# Reshaping a nanobody against 6-phosphogluconate dehydrogenase

The target is the NAD⁺-dependent, decarboxylating 6-phosphogluconate dehydrogenase (gndA) of *Haloferax volcanii*.

Target sequence: MQLGVIGLGRMGRIVVDRVLDAGHEVVAFDLSAEAVAAAADAGAEPADSVADLVDRLGDDKRIWLMVPAGDAVDATLDDLDPHLDGDDVVVDGGNSHFEESVRRAEACSAAYLDCGTSGGPAGAELGFSLMVGGPQWAYDELTPVFDAVATGPDGHGHMGDSGSGHYVKMVHNGVEYALMQAYGEGFELLAEGRYDLDLESVAKTWNNGAVIRSWLLELCEEAFREEGSDLGDVDDHVAGGSTGTWTVQEALEQEVPVPLIYQSLAERFGSRADDRFSRRLANRLRYGFGRHEVARKDD

Starting nanobody, a VHH of 127 residues: QVQLVETGGGLVQPGGSLRLSCTASGFTFSKYAMNWVRQAPGKGLEWLSGISWSGGSTSYADSVKGRFTISRDNAKNTLYLQMNSLQPDDTAVYFCARTYYTTYDESGYSKYSFDYWGQGTQVTVSS

A model of the two together, with the target as the first chain:
Amino acid sequence: MQLGVIGLGRMGRIVVDRVLDAGHEVVAFDLSAEAVAAAADAGAEPADSVADLVDRLGDDKRIWLMVPAGDAVDATLDDLDPHLDGDDVVVDGGNSHFEESVRRAEACSAAYLDCGTSGGPAGAELGFSLMVGGPQWAYDELTPVFDAVATGPDGHGHMGDSGSGHYVKMVHNGVEYALMQAYGEGFELLAEGRYDLDLESVAKTWNNGAVIRSWLLELCEEAFREEGSDLGDVDDHVAGGSTGTWTVQEALEQEVPVPLIYQSLAERFGSRADDRFSRRLANRLRYGFGRHEVARKDD
Amino acid sequence: QVQLVETGGGLVQPGGSLRLSCTASGFTFSKYAMNWVRQAPGKGLEWLSGISWSGGSTSYADSVKGRFTISRDNAKNTLYLQMNSLQPDDTAVYFCARTYYTTYDESGYSKYSFDYWGQGTQVTVSS
Repeated sequence: MQLGVIGLGRMGRIVVDRVLDAGHEVVAFDLSAEAVAAAADAGAEPADSVADLVDRLGDDKRIWLMVPAGDAVDATLDDLDPHLDGDDVVVDGGNSHFEESVRRAEACSAAYLDCGTSGGPAGAELGFSLMVGGPQWAYDELTPVFDAVATGPDGHGHMGDSGSGHYVKMVHNGVEYALMQAYGEGFELLAEGRYDLDLESVAKTWNNGAVIRSWLLELCEEAFREEGSDLGDVDDHVAGGSTGTWTVQEALEQEVPVPLIYQSLAERFGSRADDRFSRRLANRLRYGFGRHEVARKDD
Repeated sequence: QVQLVETGGGLVQPGGSLRLSCTASGFTFSKYAMNWVRQAPGKGLEWLSGISWSGGSTSYADSVKGRFTISRDNAKNTLYLQMNSLQPDDTAVYFCARTYYTTYDESGYSKYSFDYWGQGTQVTVSS
């Protein structure tokens, strides 16, 4: 089929390359002419604007967005919407908050699929895991494209109504935060514990038959191989946290307890501070309490 | 070496119009998206408008939508900003800036920044 792709960063280019390799046609646009030229060298048809991209697509347009979350999505939809109708399909493959995806689905003249995309740059070789929300018929129409972009036929799925794709992806990232924290704590205990251990060997052994095996654990093994068991000069400042914050906010709204996800997010926030006011006050209160106790006894 | 030179600023009365120009050299102008950004006295930078490398797609901040029009002439390596219905709070230094595609956000999606800026041109809206 013919697919329009808007947004040709690393992730957008993976989509283009995989769709082309599956024998589909791509019309590609990005604000960067260099990005468009690179996609054209790979076999895509270049477009010089959103309007030009739409004009190059046939009837029943199929358009995949790989632009940054936020205003870029809305700006792109504003450019597209005058050219779209209810037979067209737009896929939002970015990292938008699920409520924004619901709003966009309601406002969009085309059918709108929110597609949570997991796998990062490794998706070039492995394909992605795709969590898709929106109308069932639109999902079904794009199955050949999802097959090309995903790891395989089981690497994509229709999650439910509009917003459910980005919602499931958000929750996935919340779980990921908790797993990363749990692995981190376990390996820290091993590193600082009573035995002198080769943590690459531990991670490898665990990932070959233990119940906690995972892709994250494979990355742990790789990290210890590359940095050593002491992690070399890797810093303890952990950036990010937006999707974990969204997960916790949603859990609070729904009154569903997620204490491990919440605590993992708090640990990330704590990693960014060298001098905690709360601990300084606690230390001062210990001194104040002790002196207060002595003074009360002499009264 | 990359250079961006803004011209066309000046003093104008409220309700008036100005057309700013930005002449580019030292790079292939037609390969880059371009932007207008302003800085009012004592304030931070405010993005106003952007235009795709071909000129086919434009975007505007809400504060200038309907009053300002961005355009480009790739044959002349020149970016334009037509400013109509100017008001005193439009008083600022106006910069042209080149969009630069260098990196990805933490999830691997495109991240755009402005790598080269002009020296700016002063626009003053006053009676």

The site on the target is a patch of loops and neighbouring helices. It takes in Leu8 to Met11, Phe29 to Ala33 and Ala47 to Val50, along with the helix bearing Ala75 and Asp79 and the loop from Gly93 to Asn95.

All structures and changes in binding here are computed, not measured. Each variant is built on the running best and compared with it, beginning with the starting nanobody, which has no reliable placement on the target.

## S54H/Y104Q

If I had to sum up the predicted effect of S54H/Y104Q in a word, it'd be neutral. The binder gains an imidazole in CDR2 and trades an aromatic ring for an amide in CDR3, but fares as poorly as before. Neither design settles into a pose whose contacts I would trust, and the start remains the running best.

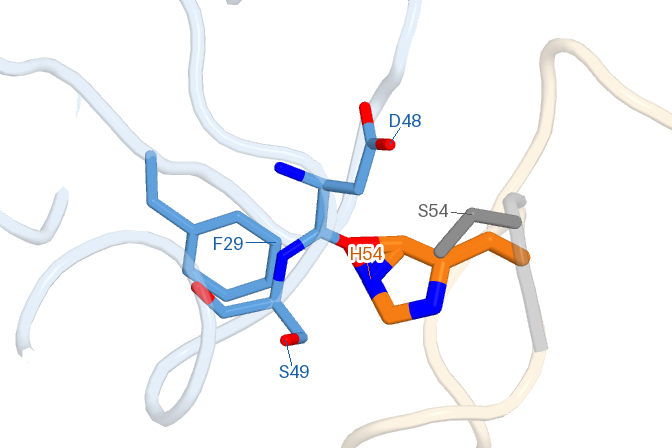
S54H, with the old side chain in gray, the new one in orange, and target Phe29, Asp48 and Ser49 in blue. Dashes in these pictures mark polar contacts in a single prediction; the text counts only contacts that most of the models share.

## Y104S/S107W/Y109H

With Y104S/S107W/Y109H, modelled binding holds steady at the same poor level. These replacements redistribute the bulk of CDR3, removing two tyrosines and adding a tryptophan between them. There is still no dependable interface to interpret, and none is kept.

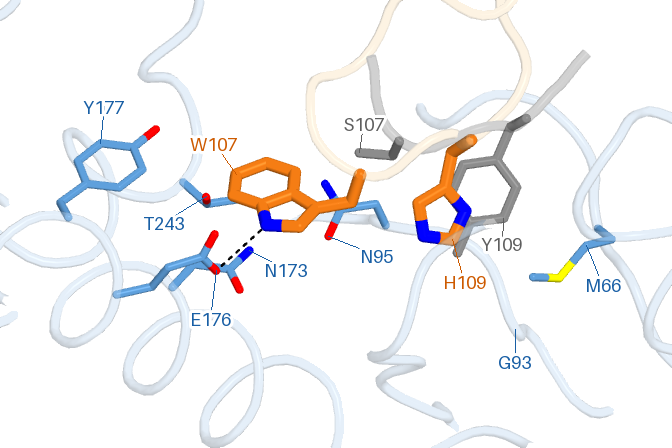
Y109H and S107W, with target residues including Met66, Gly93, Asn95 and Tyr177.

## Y100T

The predicted outcome of Y100T is an improvement. A large aromatic side chain near the start of the binder's CDR3 gives way to a small, β-branched one. The pose is uncertain both before and after, so contacts cannot explain the gain. Less bulk here may let the loop arrange itself differently, though that is conjecture. Y100T is carried forward.

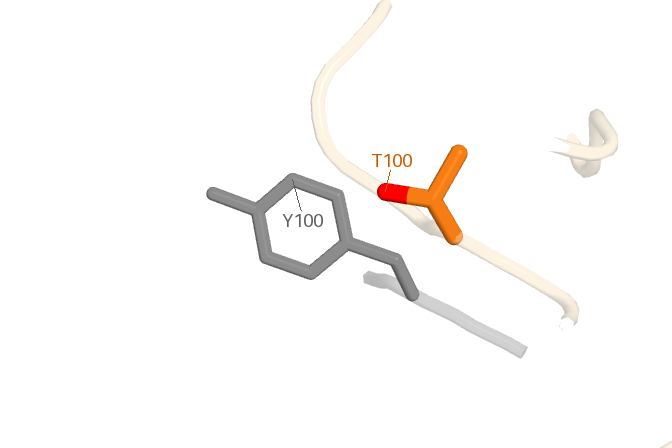
Y100T, with no target residue near enough to be drawn.

## S110V

Where S110V is made, the binder's computed affinity is roughly preserved. Valine puts a small hydrophobic group in place of a CDR3 hydroxyl, and the placement stays too uncertain to say what either touches. The running best keeps its serine.

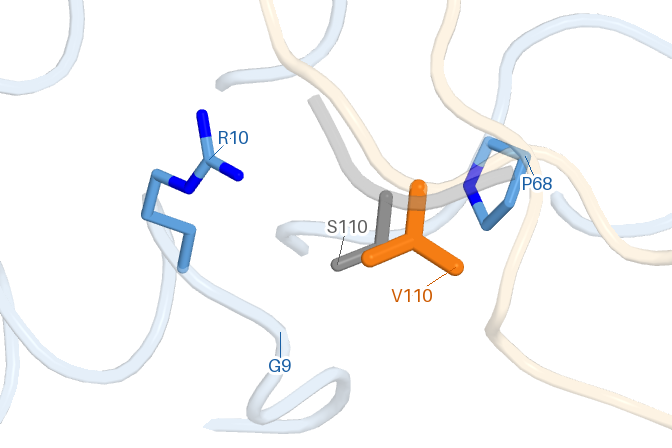
S110V beside target Gly9, Arg10 and Pro68.

## S59Y

The binder bearing S59Y is predicted to engage the target about as tightly as the running best does. It does, however, have a readable pose, in which the new CDR2 tyrosine rests against target Leu31 and Ala75. An aromatic ring is a reasonable partner for those aliphatic side chains, but the contact brings no clear advantage, and this variant is set aside.

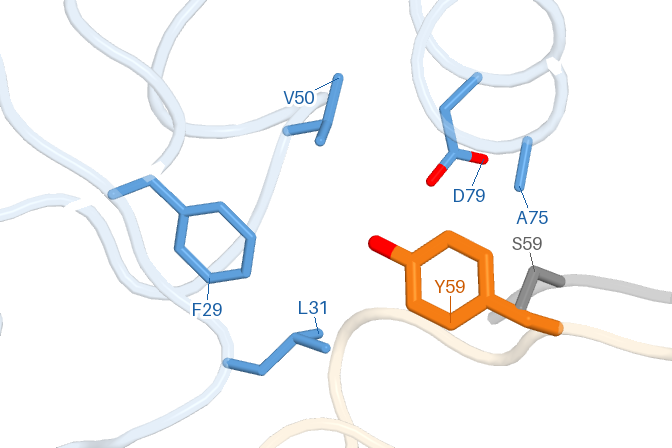
S59Y among target Phe29, Leu31, Val50, Ala75 and Asp79.

## S59Y/T102K

What S59Y/T102K does, basically, is boost predicted binding. The running best has no settled pose, whereas here binder Tyr59 again lies against target Leu31 and Ala75. Binder Lys102, in CDR3, makes no persistent contact with the target.

Since S59Y alone is neutral, the gain appears to need T102K, either by itself or together with the tyrosine. The contacts do not say why. The lysine might influence the loop's shape, or add favorable charge near a site with several aspartates. Both replacements join Y100T in the running best.

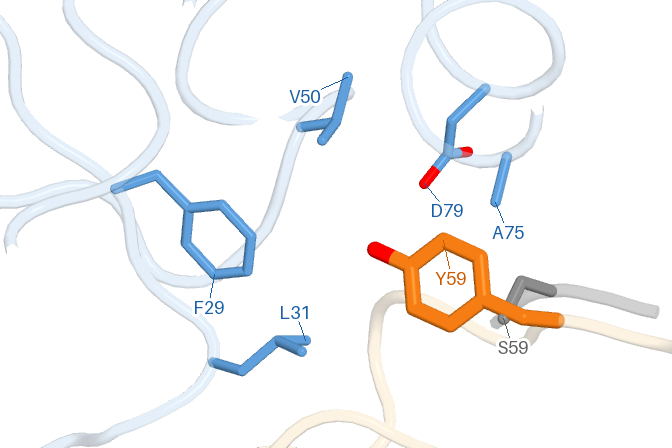
S59Y in the paired variant, with target Phe29, Leu31, Val50, Ala75 and Asp79.

## S30R/S107T

My summary of the prediction for S30R/S107T is much worse. Beforehand, binder Ser30 in CDR1 just grazes target Ala33, while binder Ser107 in CDR3 brushes target Met11, Asn95, Gly120 and Asn173. With both serines enlarged, the nanobody loses its defined pose. Either position could be short of room, but this pair cannot tell us which, and both replacements are dropped.

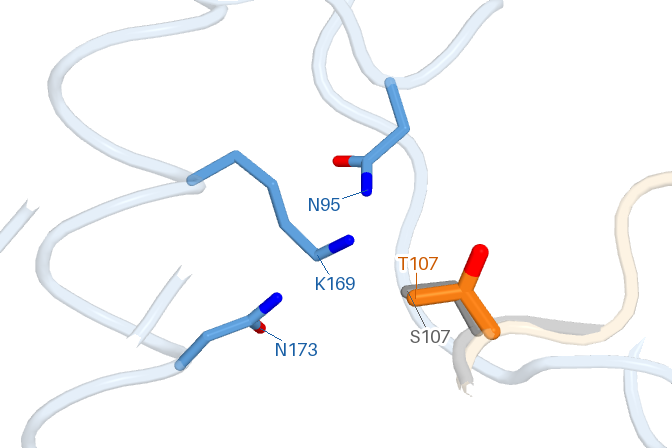
S107T with target Asn95, Lys169 and Asn173.

## D105P/S110R

With D105P/S110R, modelled binding drops sharply. In the running best, binder Asp105 lightly touches target Asn95, and binder Ser110 skims target Gly9, Arg10 and Pro68. The variant cannot be placed reliably. Proline restricts the backbone, arginine adds bulk, and together they make CDR3 more positive, so this variant alone cannot assign the blame. The running best is unchanged.

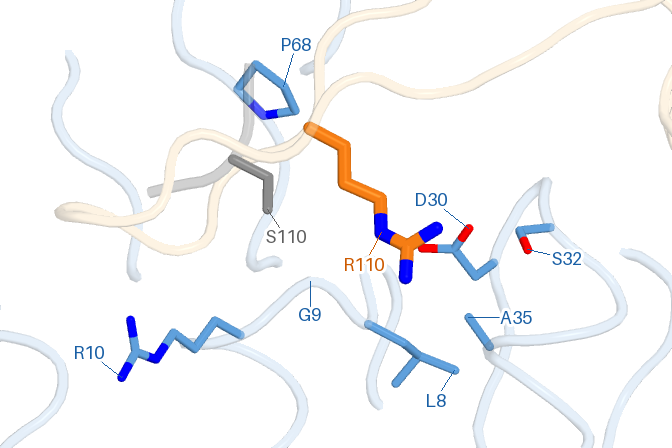
S110R with target residues including Leu8, Gly9, Arg10, Asp30 and Pro68.

## W53F

For W53F, the computed outcome is essentially no change. Binder Trp53, in CDR2, hydrogen-bonds to the backbone of target Asp30 and lies across Leu31, Ser32, Ala33 and Asp48. Phenylalanine keeps the packing on target Leu31 to Ala33 and meets Val36 in place of Asp48. The bond to Asp30 goes, and a backbone-to-backbone bond with target Leu31 appears.

Nearby, binder Ser52 now contacts target Leu31, and binder Ser57 contacts target Phe29. These gains plausibly offset the losses, suggesting that either aromatic ring can cover this patch. Trp53 stays.

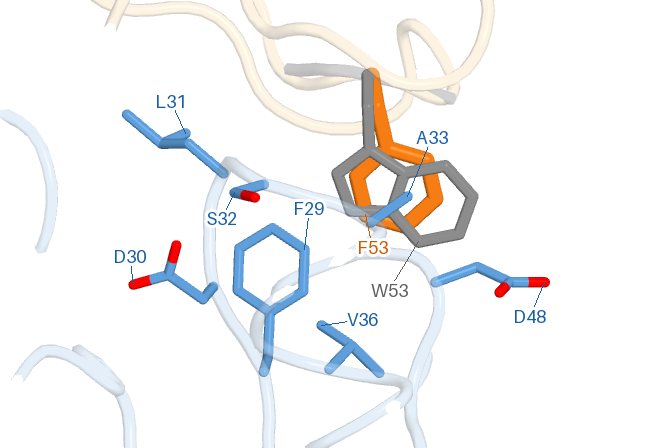
W53F against target Phe29 through Ala33, Val36 and Asp48.

## S110R

Where S110R is made alone, predicted affinity climbs. The binder's serine offers only glancing contact with target Gly9, Arg10 and Pro68. Arginine forms a salt bridge with target Asp30 and a hydrogen bond to the backbone of target Leu8. Its reach and charged, hydrogen-donating tip probably account for the gain, and the neutral valine tried earlier has neither.

This also points to D105P, alone or in combination with the arginine, as the trouble in D105P/S110R. S110R is carried forward.

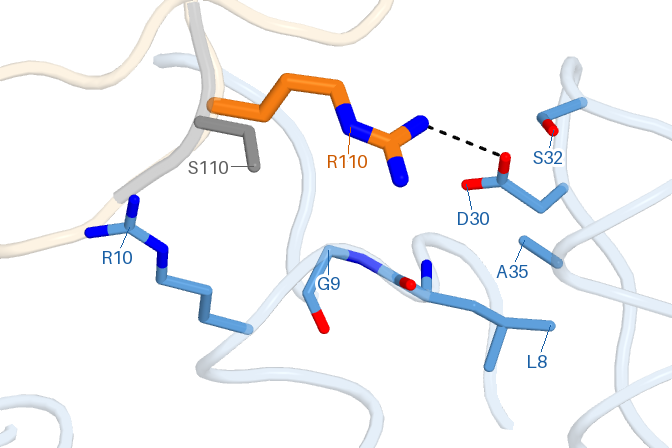
S110R with target Leu8, Gly9, Arg10, Asp30, Ser32 and Ala35.

## Y59W/S113T

The binder bearing Y59W/S113T is expected to hold the target about as tightly as the running best does. Binder Tyr59 by now sits against target Ala75 and Asp79. Tryptophan keeps both, reaches target Leu31 and hydrogen-bonds to Asp79. Binder position 113, in CDR3, has no lasting target contact as either serine or threonine.

Elsewhere, binder Glu106 gains contact with target Gly240 and a hydrogen bond to the Gly241 backbone, while binder Trp53 loses its packing on target Ser32. The added contacts yield no net benefit, and neither replacement is kept.

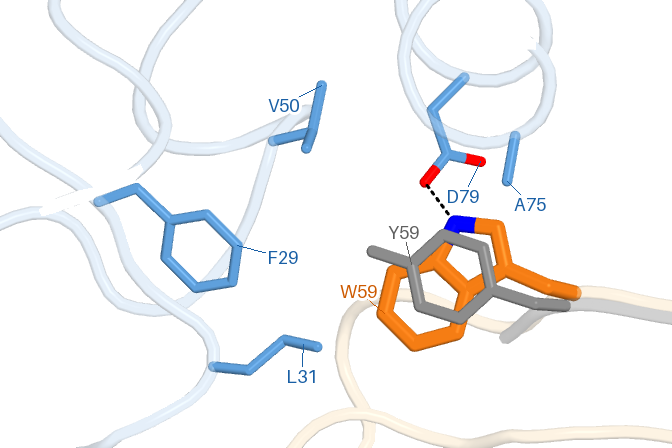
Y59W among target Phe29, Leu31, Val50, Ala75 and Asp79.

## S54R/R110K/Y112F

What S54R/R110K/Y112F does is greatly reduce predicted binding. It disturbs three interface residues at once. Binder Ser54 hydrogen-bonds to the backbone of target Asp48, binder Arg110 holds target Leu8 and Asp30, and binder Tyr112 nestles against target Leu31, Pro68 and Ala72. Afterwards no trustworthy pose remains.

Arginine may be too large at 54, lysine keeps the charge at 110 but lacks the guanidinium's bonding geometry, and phenylalanine removes a hydroxyl at 112. Any of these could contribute, and all are discarded.

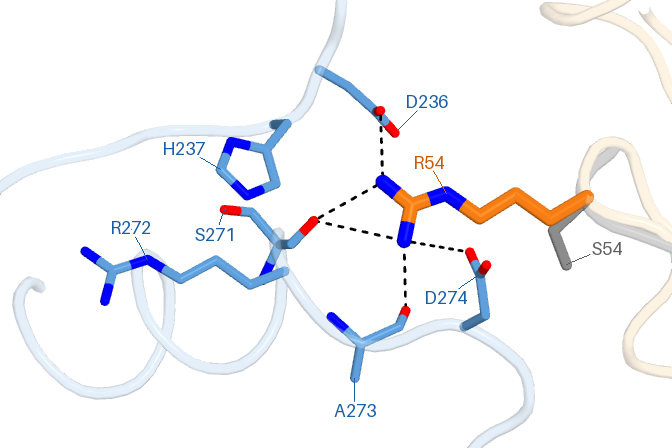
S54R, with the old binder laid onto the new pose, near target Asp236, His237 and Ser271 through Asp274.

## S107T

Summed up briefly, S107T alone is predicted to be far worse. Binder Ser107 makes only faint contact with target Met11, Asn95 and Gly120. Threonine gains a hydrogen bond to Asn95, and binder Glu106 again picks up target Gly240 and the Gly241 backbone.

Those contacts do not explain the loss. My inference is that the extra methyl group crowds the site or strains CDR3. It could also account for the result with S30R/S107T, although that does not clear S30R. Ser107 stays.

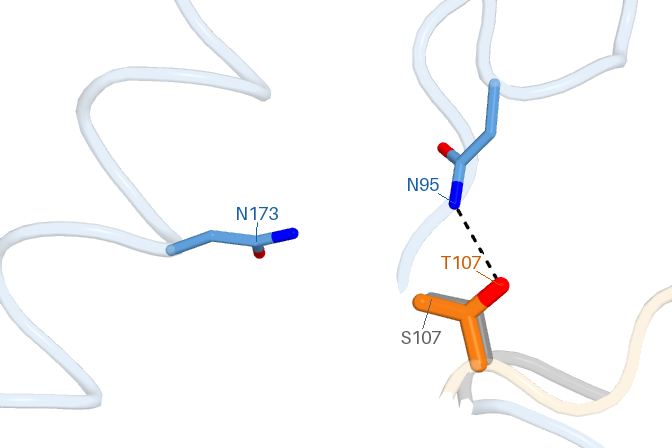
S107T beside target Asn95 and Asn173.

## Y101F

With Y101F, modelled binding holds about steady. Binder Tyr101, in CDR3, lies against target Leu31 and Ser32 and hydrogen-bonds to the Leu31 backbone. Phenylalanine preserves the packing and gives up the bond, which suggests that the hydroxyl contributes little. The running best retains tyrosine.

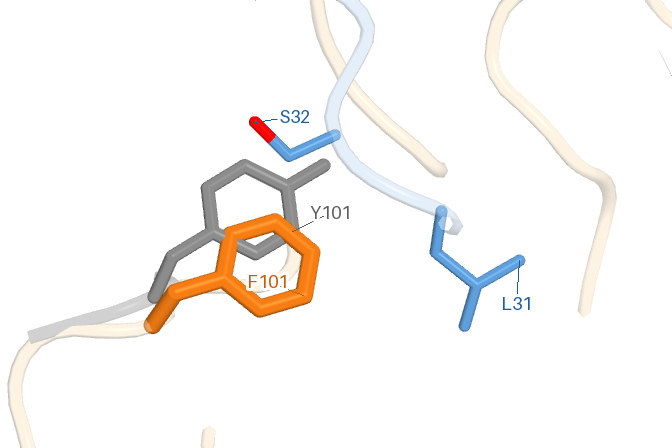
Y101F next to target Leu31 and Ser32.

## S59Y/Y100T/T102K/S110R

The best design overall carries S59Y/Y100T/T102K/S110R. It is predicted to bind far better than the start, with moderate confidence in the modelled interface.

Final sequence: QVQLVETGGGLVQPGGSLRLSCTASGFTFSKYAMNWVRQAPGKGLEWLSGISWSGGSTYYADSVKGRFTISRDNAKNTLYLQMNSLQPDDTAVYFCARTTYKTYDESGYRKYSFDYWGQGTQVTVSS

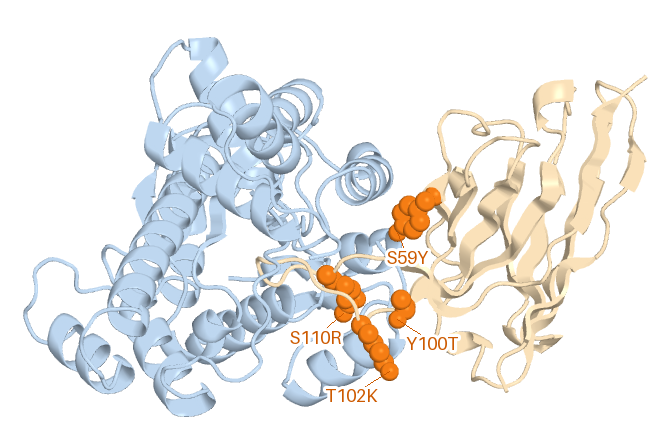
The whole final complex, with the target in pale blue, the binder in pale orange and the side chains that differ from the start as orange spheres.

## What this target wants from a binder

The predictions favor aromatic packing around target Leu31, supplied by binder Trp53, Tyr101 and Tyr112, with Tyr59 on the helix bearing target Ala75 and Asp79. Ring identity seems partly negotiable, since phenylalanine is tolerated at 53 and 101, and tryptophan at 59. They also favor arginine at binder 110, reaching target Asp30 and the Leu8 backbone. Threonine at binder 100 and lysine at 102, the latter tried only alongside Tyr59, help without evident target contacts.

Other modelled contacts are never tested in isolation. Binder Tyr109 fits against target Met11, Met66 and Gly93 to Asn95, and binder Ser54 and Ser57 bond to the target backbone at Asp48 and Val50. The binder's framework Lys65 pairs with target Asp78.

The predictions argue against threonine in place of binder Ser107, probably against proline at 105, and against making S54R/R110K/Y112F together. Extra contacts alone are a poor guide here, because even a conservative replacement that adds a hydrogen bond can sharply weaken predicted binding.